Scientist: The target is a DUF370 domain-containing protein from Bacillota: MFLHLGNDKLVPLREVIALFDLTETNAALNNDFLQMAKEAGFMIELTDEPVSCVITDKTIYLSPVSCGTLKARAEKRSWGM

The starting nanobody, numbered sequentially along its chain, is: EVQLVESGGGVVQPGGSLRLSCVASRITFGLAFMAWYRQTPGNQRDWLATIMKGGRTNYADSVKGRFTVSRDNAKNTVYLQMNSLRPEDTALYYCRDIVNGYWGQGTLVTVSS

Predicted complex (target, then binder):
Amino acid sequence: MFLHLGNDKLVPLREVIALFDLTETNAALNNDFLQMAKEAGFMIELTDEPVSCVITDKTIYLSPVSCGTLKARAEKRSWGM
Amino acid sequence: EVQLVESGGGVVQPGGSLRLSCVASRITFGLAFMAWYRQTPGNQRDWLATIMKGGRTNYADSVKGRFTVSRDNAKNTVYLQMNSLRPEDTALYYCRDIVNGYWGQGTLVTVSS
């Protein structure tokens, strides 16, 4: 069971902890977090223009796929359940 | 919201050791990205170490080799093992939930010759 993050990146769905929408007006509240993750080497930027942040237990991804789309993809992992 | 409580601070002689604990309650996101900081009077809080839920860590050069961050996910607890303590390590020590931006109240460490 994998979540497609865009740019051909798949991550195990069980490792996904949280999804953040980077297009919201409160994105500035996450600047310190994003800077710390980048400086620590825990971040992978899948695009120059990210719209979402995906936190897994190992890595923080900046993704071109919207938070709403990622949530819908995660919910579809169960066959129409 | 997350509530963070540090403990384990105290008075110790130079060269001594202490282990700090940070216990979290009301957790969202499972403490995905946690950090330790310290602060002396009149100064900004200095970052010391980070730890991800999966165990990846990073350390400030000033404490690398002397301090070790670890976690027990079953207990929602993050630890800071401090060895070879020096007078300049005297500070108020904070844990922080980086993702949510919450800070603990701090625990005082005094290293006194």
């Amino acid at each position: 069971m994998f979540l497609h993050l865009g740019n051909d990146k798949l991550v195990p769905l069980r490792e996904v902890i949280a999804l953040f929408d980077l297009t919201e007006t409160n994105a500035a509240l996450n600047n310190d977090f994003l800077q710390m993750a980048k400086e620590a080497g825990f971040m992978i930027e899948l695009t120059d223009e990210p719209v979402s942040c995906v936190i897994t237990d190992k890595t923080i991804y900046l993704s071109p796929v919207s938070c709403g789309t990622l949530k819908a993809r995660a919910e579809k992992r169960s066959w129409g359940m | 919201e997350v509530q963070l409580v540090e403990s384990g601070g105290g008075v110790v002689q130079p060269g001594g050791s202490l282990r700090l604990s940070c216990v979290a309650s009301r957790i969202t996101f499972g403490l995905a990205f946690m950090a330790w900081y310290r602060q002396t009077p009149g100064n900004q809080r200095d970052w010391l170490a980070t730890i991800m839920k999966g165990g990846r860590t990073n350390y400030a050069d000033s404490v690398k080799g002397r301090f070790t961050v670890s976690r027990d996910n079953a207990k929602n607890t993050v630890y800071l093992q401090m060895n070879s303590l020096r007078p300049e390590d005297t500070a108020l020590y904070y844990c922080r939930d980086i993702v949510n931006g919450y800070w603990g109240q701090g625990t005082l460490v005094t290293v006194s010759s």

Colleague: All structures and effects here come from computation, not experiment.

Scientist: The first design puts serine in place of the nanobody's Phe29 in CDR1, phenylalanine in place of Thr50 and tyrosine in place of Arg56, both in CDR2. What happens?

Colleague: Phe29 rests on target Ala18 and Phe20, while Thr50 grazes Met36, Ala40 and Phe42. Arg56 lies against target Phe42 and Lys58, hydrogen-bonding to the Gly41 and Lys58 backbone. Predicted binding is much weaker. Phe50 packs more closely, but Ser29 loses contact, Tyr56 only brushes target Asp57, and the nanobody shifts. No single replacement can be blamed.

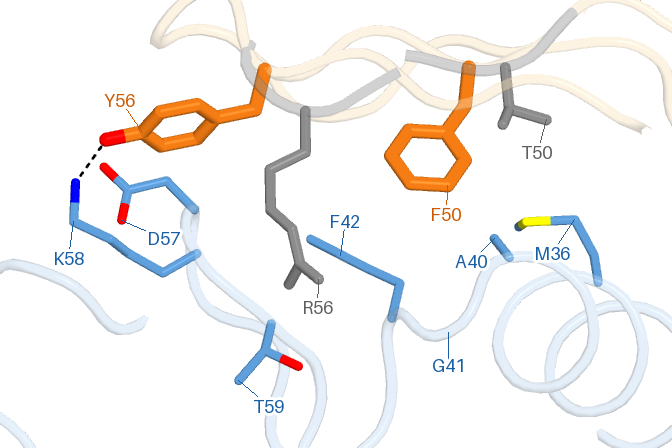
Tyrosine in place of Arg56 and phenylalanine in place of Thr50 near target Met36, Phe42 and Lys58, with old side chains gray, new ones orange and target residues blue. In every panel, a dashed line is a polar contact in that particular model; the discussion ignores those that don't recur across predictions.

Scientist: And glycine in place of Asn58, in CDR2?

Colleague: Asn58 sits against target Ala40. The replacement is predicted to impair binding greatly. Gly58 only skims target Phe42, and the nanobody moves, losing contacts with Ala18, Ala37 and Ile60. The asparagine may help steady this arrangement.

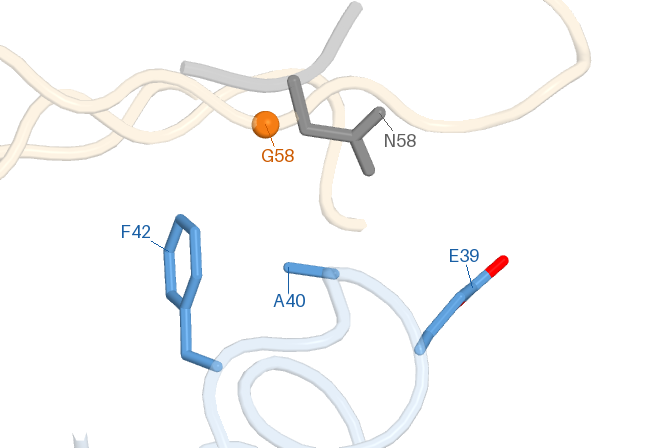
Glycine in place of Asn58, with target Glu39, Ala40 and Phe42.

Scientist: What about asparagine in place of Gly101, in CDR3?

Colleague: Gly101 has no lasting target contact. Predicted binding is stronger, making this the incumbent, the best design so far. Asn101 has no lasting contact here either, so contacts don't explain the gain.

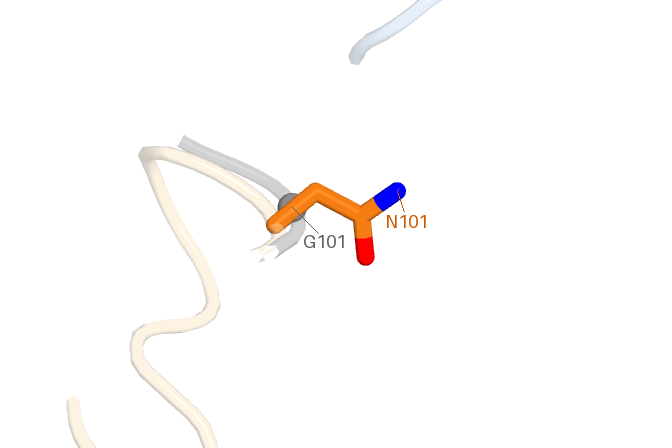
Asparagine in place of Gly101, with no target residue close enough to draw.

Scientist: Next, serine in place of Phe29, leucine in place of Phe33 in CDR1, and threonine in place of Arg56?

Colleague: In the incumbent, Phe29 grazes target Ile17. Nanobody Phe33 meets the target's own Phe33, Met36, Ala37 and Phe42, and Arg56 adds a hydrogen bond to target Thr59 to its earlier contacts. Predicted binding is far weaker. Ser29 touches nothing steadily, Leu33 keeps only target Phe33, and Thr56 hardly reaches Lys58. The nanobody shifts, perhaps because several supports shrink together.

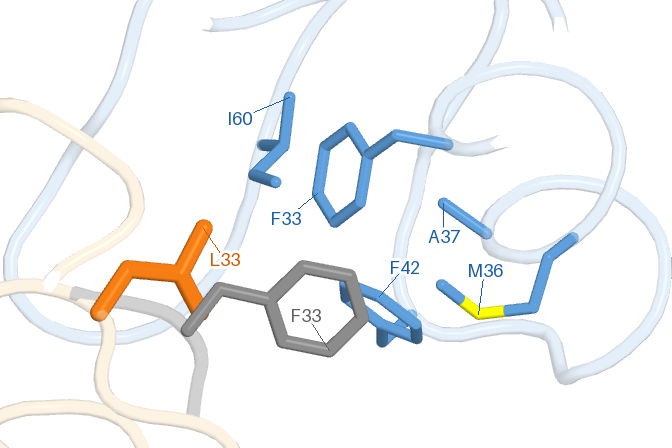
Leucine in place of nanobody Phe33, with target Phe33, Met36, Ala37 and Phe42.

Scientist: How does asparagine in place of Gly54, in CDR2, fare?

Colleague: Gly54 forms a backbone-to-backbone hydrogen bond with target Asp57. The replacement is predicted to impair binding severely, and no reliable bound arrangement emerges. This close approach may need glycine's small size or backbone freedom.

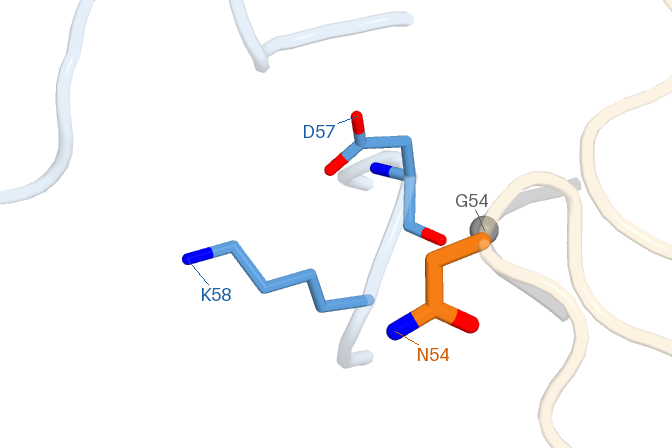
Asparagine in place of Gly54, with target Asp57 and Lys58.

Scientist: And proline in place of Arg56?

Colleague: Arg56 hydrogen-bonds to target Gly41, Lys58 and Thr59 and packs against Phe42 and Lys58. Predicted binding is about the same, so the incumbent stays. Proline loses the hydrogen bonds but keeps the packing, suggesting that packing matters more here.

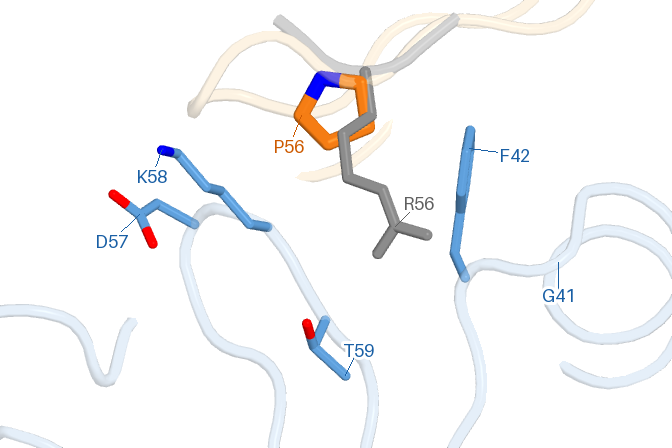
Proline in place of Arg56, with target Gly41, Phe42, Lys58 and Thr59.

Scientist: What about leucine in place of Phe33, with phenylalanine in place of Ile98 in CDR3?

Colleague: Both old residues touch target Phe33 and Met36, and nanobody Phe33 also reaches Ala37 and Phe42. The pair is predicted to improve binding and becomes the incumbent. Leu33 keeps target Phe33 and Phe42, while Phe98 covers Asp32, Phe33 and Met36. A smaller side chain may complement a larger one over this hydrophobic helix face, though neither is tested alone.

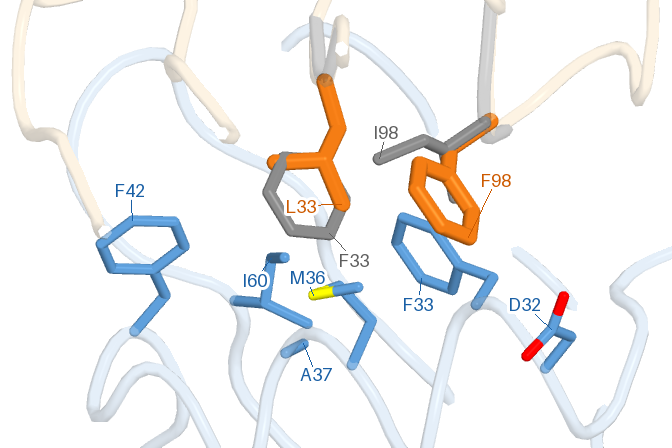
Leucine in place of Phe33 and phenylalanine in place of Ile98, with target Asp32, Phe33, Met36 and Phe42.

Scientist: Then isoleucine in place of Phe29, glycine in place of Asn58, and isoleucine in place of Val99 in CDR3?

Colleague: Phe29 contacts target Ala18 and Phe20, Asn58 contacts Ala40, and Val99 contacts Phe20 and Phe33. Predicted binding is stronger, and all three carry forward. Ile29 makes no steady contact and Gly58 very little, but Ile99 and Leu33 now meet target Ile55, with Ile99 also reaching Ile17. Framework Tyr37 gains a hydrogen bond to target Asp32, and Trp47 reaches Glu39. The gain may come from this overall repacking.

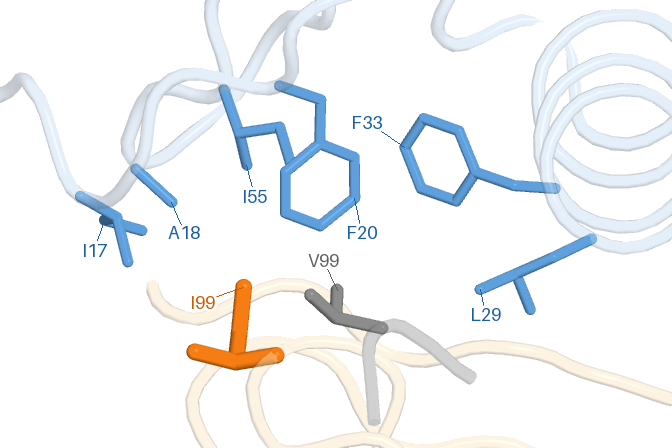
Isoleucine in place of Val99, with target Ile17, Phe20, Phe33 and Ile55.

Scientist: How about methionine in place of Leu33, serine in place of Gly54, and aspartate in place of Gly58?

Colleague: Leu33 lies on target Phe33 and Ile55, Gly54 bonds to the Asp57 backbone, and Gly58 skims Ala40 and Phe42. Predicted binding is much weaker, with no dependable placement. Losing Gly54 could suffice, but the effects can't be separated.

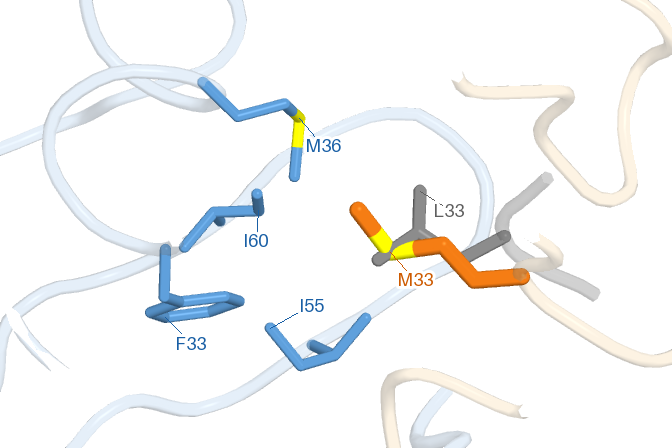
Methionine in place of Leu33, with target Phe33, Met36, Ile55 and Ile60.

Scientist: And arginine in place of Lys53, with phenylalanine in place of Tyr59, both in CDR2?

Colleague: Lys53 rests against target Ile17 and Asp57, and Tyr59 grazes Glu39. This design is predicted to impair binding. Phe59 still grazes Glu39, while Arg53 adds a salt bridge to target Asp57 and a hydrogen bond to the Arg14 backbone. However, nanobody Ala32 loses target Ile17, and Leu33 and Ile99 lose Ile55. That lost packing may outweigh the polar gains.

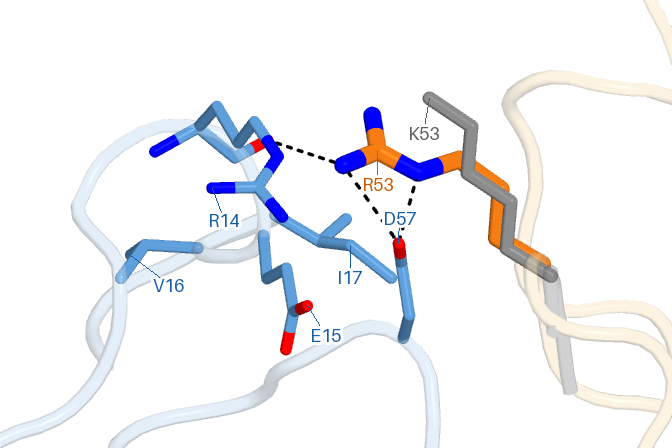
Arginine in place of Lys53, with target Arg14, Ile17 and Asp57.

Scientist: What does asparagine in place of Gly58 do?

Colleague: Gly58 lightly touches target Ala40 and Phe42. Predicted binding is far weaker, and the complex has no trustworthy arrangement. The starting design favors asparagine here, so the preference seems to depend on the other replacements, which may leave less room.

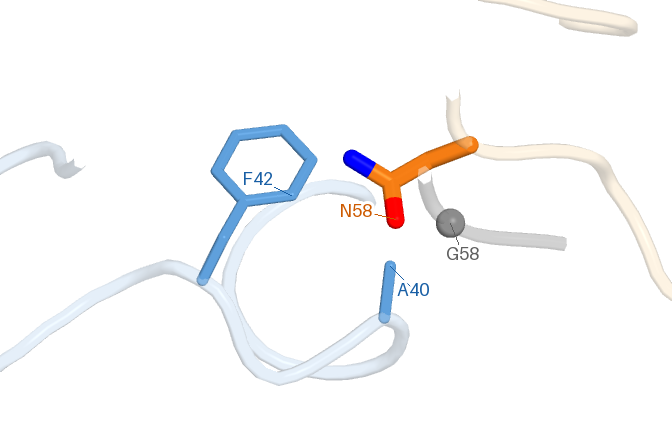
Asparagine in place of Gly58, with target Ala40 and Phe42.

Scientist: Next, tyrosine in place of Gly54 and asparagine in place of Arg96, in CDR3?

Colleague: Gly54 holds the target's Asp57 backbone, and Arg96 forms a salt bridge with Asp32. The pair is predicted to impair binding greatly, leaving placement uncertain. Crowding at Asp57, loss of the charge pair, or both could be responsible.

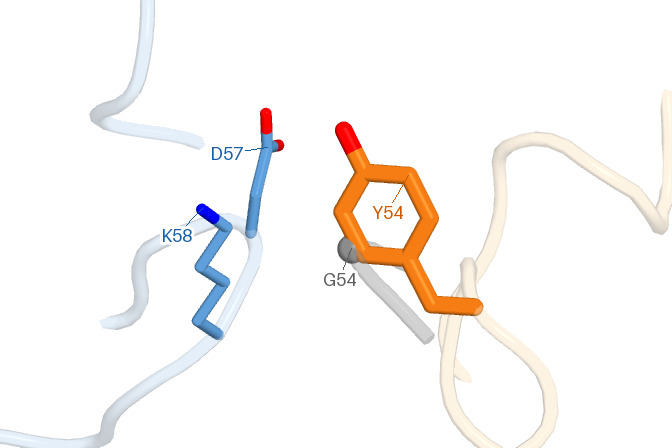
Tyrosine in place of Gly54, with target Asp57 and Lys58.

Scientist: And phenylalanine in place of Met52 in CDR2, arginine in place of Lys53, and serine in place of Gly58?

Colleague: Met52 nestles among target Phe42, Asp57, Lys58, Thr59 and Ile60. Lys53 touches Ile17 and Asp57 there, and Gly58 skims target Ala40 and Phe42. Predicted binding is much weaker, without a credible complex. A rigid ring may not fit where flexible methionine does, though the other replacements are also suspects.

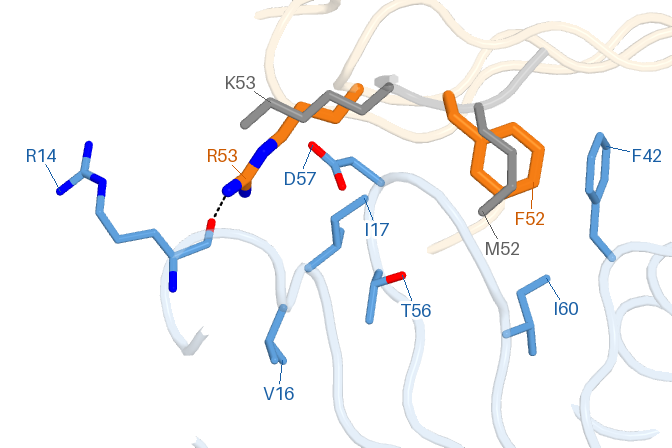
Phenylalanine in place of Met52 and arginine in place of Lys53, with target Ile17, Phe42, Asp57 and Ile60.

Scientist: What about leucine in place of Lys53 and valine in place of Phe98?

Colleague: Lys53 contacts target Ile17 and Asp57, and Phe98 contacts Phe33 and Met36. Together they are predicted to impair binding substantially. Both new residues keep those partners, and Ile99 gains target Phe20, but Leu33 loses target Phe33 and Ile55, and Ala32 loses Ile17. The damage may lie in the neighboring packing.

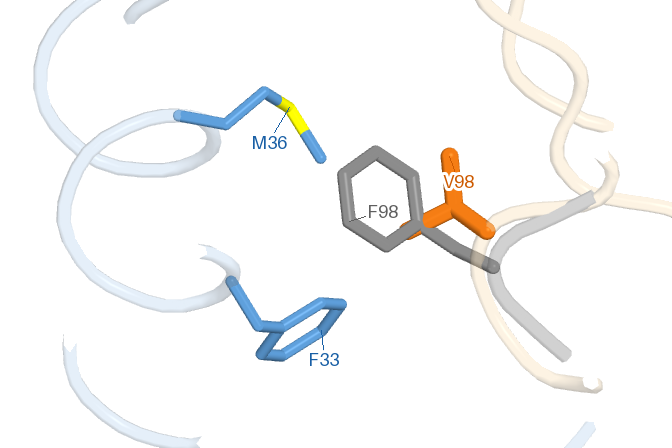
Valine in place of Phe98, with target Phe33 and Met36.

Scientist: Then glycine in place of Thr57, in CDR2, with isoleucine in place of Gly58?

Colleague: Both old residues brush target Phe42, and Gly58 also brushes Ala40. Predicted binding is far weaker, with no convincing fit. Isoleucine may crowd the target, or the new glycine may loosen the loop.

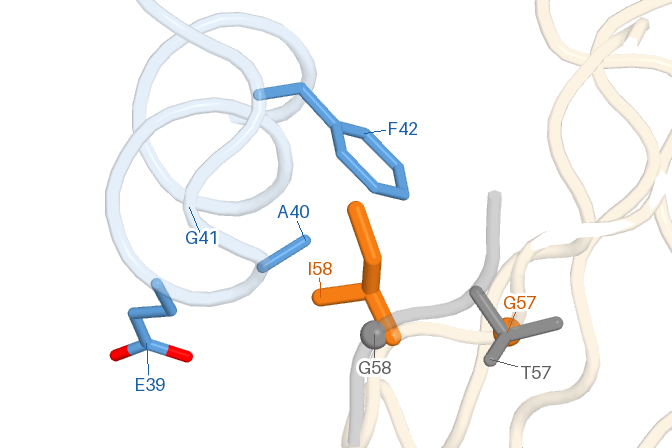
Glycine in place of Thr57 and isoleucine in place of Gly58, laid onto the earlier design's pose, with target Ala40 and Phe42.

Scientist: How does tryptophan in place of Leu33 fare?

Colleague: Leu33 packs against target Phe33 and Ile55. The replacement is predicted to impair binding severely, and no reliable arrangement appears. Tryptophan is probably too bulky for this space.

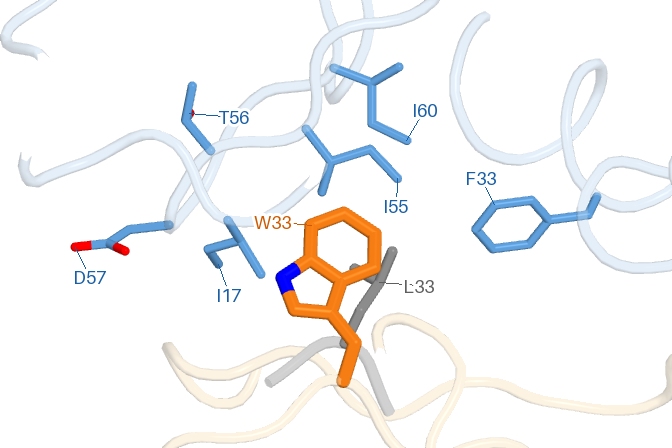
Tryptophan in place of Leu33, with target Ile17, Phe33, Ile55 and Ile60.

Scientist: And leucine in place of Lys53 with asparagine in place of Gly58?

Colleague: Lys53 lies along target Ile17 and Asp57, and Gly58 grazes Ala40 and Phe42. Predicted binding is much weaker, and placement is unresolved. Asn58 does this alone, so little is learned about leucine.

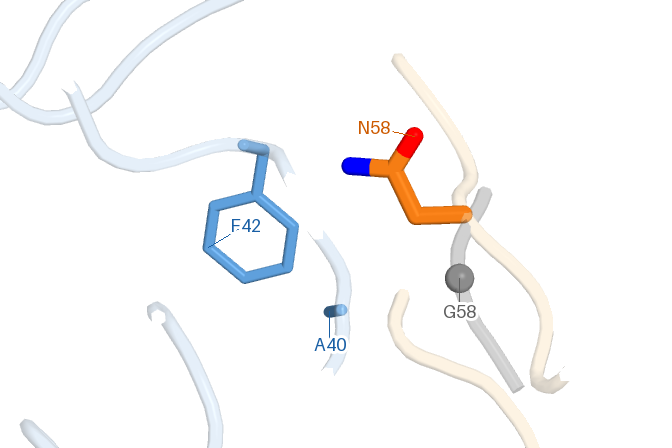
Asparagine in place of Gly58, with target Ala40 and Phe42.

Scientist: What about histidine in place of Arg56?

Colleague: Arg56 packs on target Phe42 and Lys58 and bonds to the Gly41 and Lys58 backbone. Predicted binding is weaker. Histidine keeps only the Lys58 packing. Since proline does without the hydrogen bonds, losing Phe42 is the likelier cause.

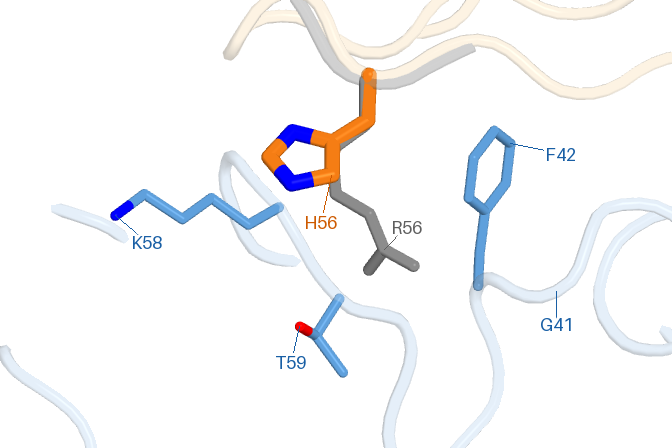
Histidine in place of Arg56, with target Gly41, Phe42 and Lys58.

Scientist: And asparagine in place of Arg56?

Colleague: Arg56 starts with those same contacts to target Gly41, Phe42 and Lys58. Predicted binding is essentially unchanged, so arginine stays. Nanobody Asn101 loses a contact it now has with target Leu29, but Asn56 keeps the Lys58 backbone bond and packs against both Phe42 and Lys58, again suggesting that this packing counts.

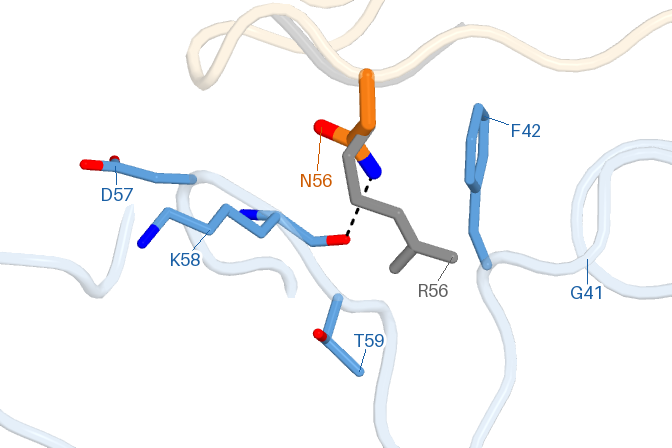
Asparagine in place of Arg56, with target Gly41, Phe42 and Lys58.

Scientist: Which design is best overall?

Colleague: The incumbent with Ile29, Leu33, Gly58, Phe98, Ile99 and Asn101. Its interface is confidently modelled, and predicted binding is far stronger than at the start.

Its sequence is: EVQLVESGGGVVQPGGSLRLSCVASRITIGLALMAWYRQTPGNQRDWLATIMKGGRTGYADSVKGRFTVSRDNAKNTVYLQMNSLRPEDTALYYCRDFINNYWGQGTLVTVSS

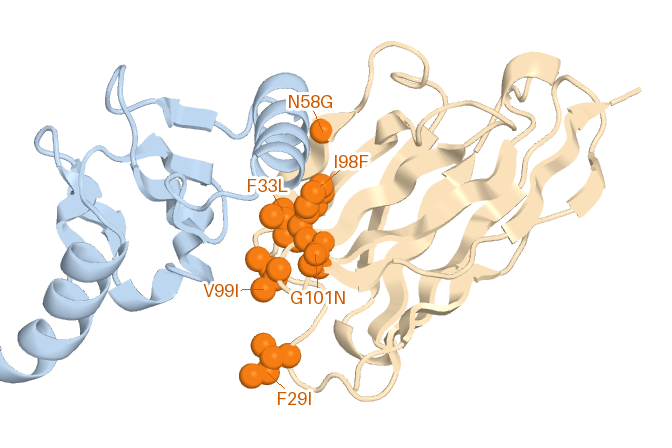
The whole final complex, with the target pale blue, the nanobody pale orange and side chains that differ from the start as orange spheres.

Scientist: So what does this target want from a binder?

Colleague: The predictions favor closely fitted hydrophobic side chains: Leu33, Phe98 and Ile99 over target Phe33, Met36, Ile17 and Ile55, and flexible Met52 against target Phe42 and Ile60. Around them, Lys53 lies along target Ile17 and Asp57, Gly54 bonds to the Asp57 backbone, and Arg96 and Tyr37 engage target Asp32, although of these only Gly54 is tested alone. Position 56 needs a side chain that packs against target Phe42 and Lys58, and it need not be charged.

They disfavor replacing Gly54, putting tryptophan at 33, and trading hydrophobic packing for extra polar bonds. Position 58 depends on its surroundings, but in the final design the predictions favor keeping it glycine.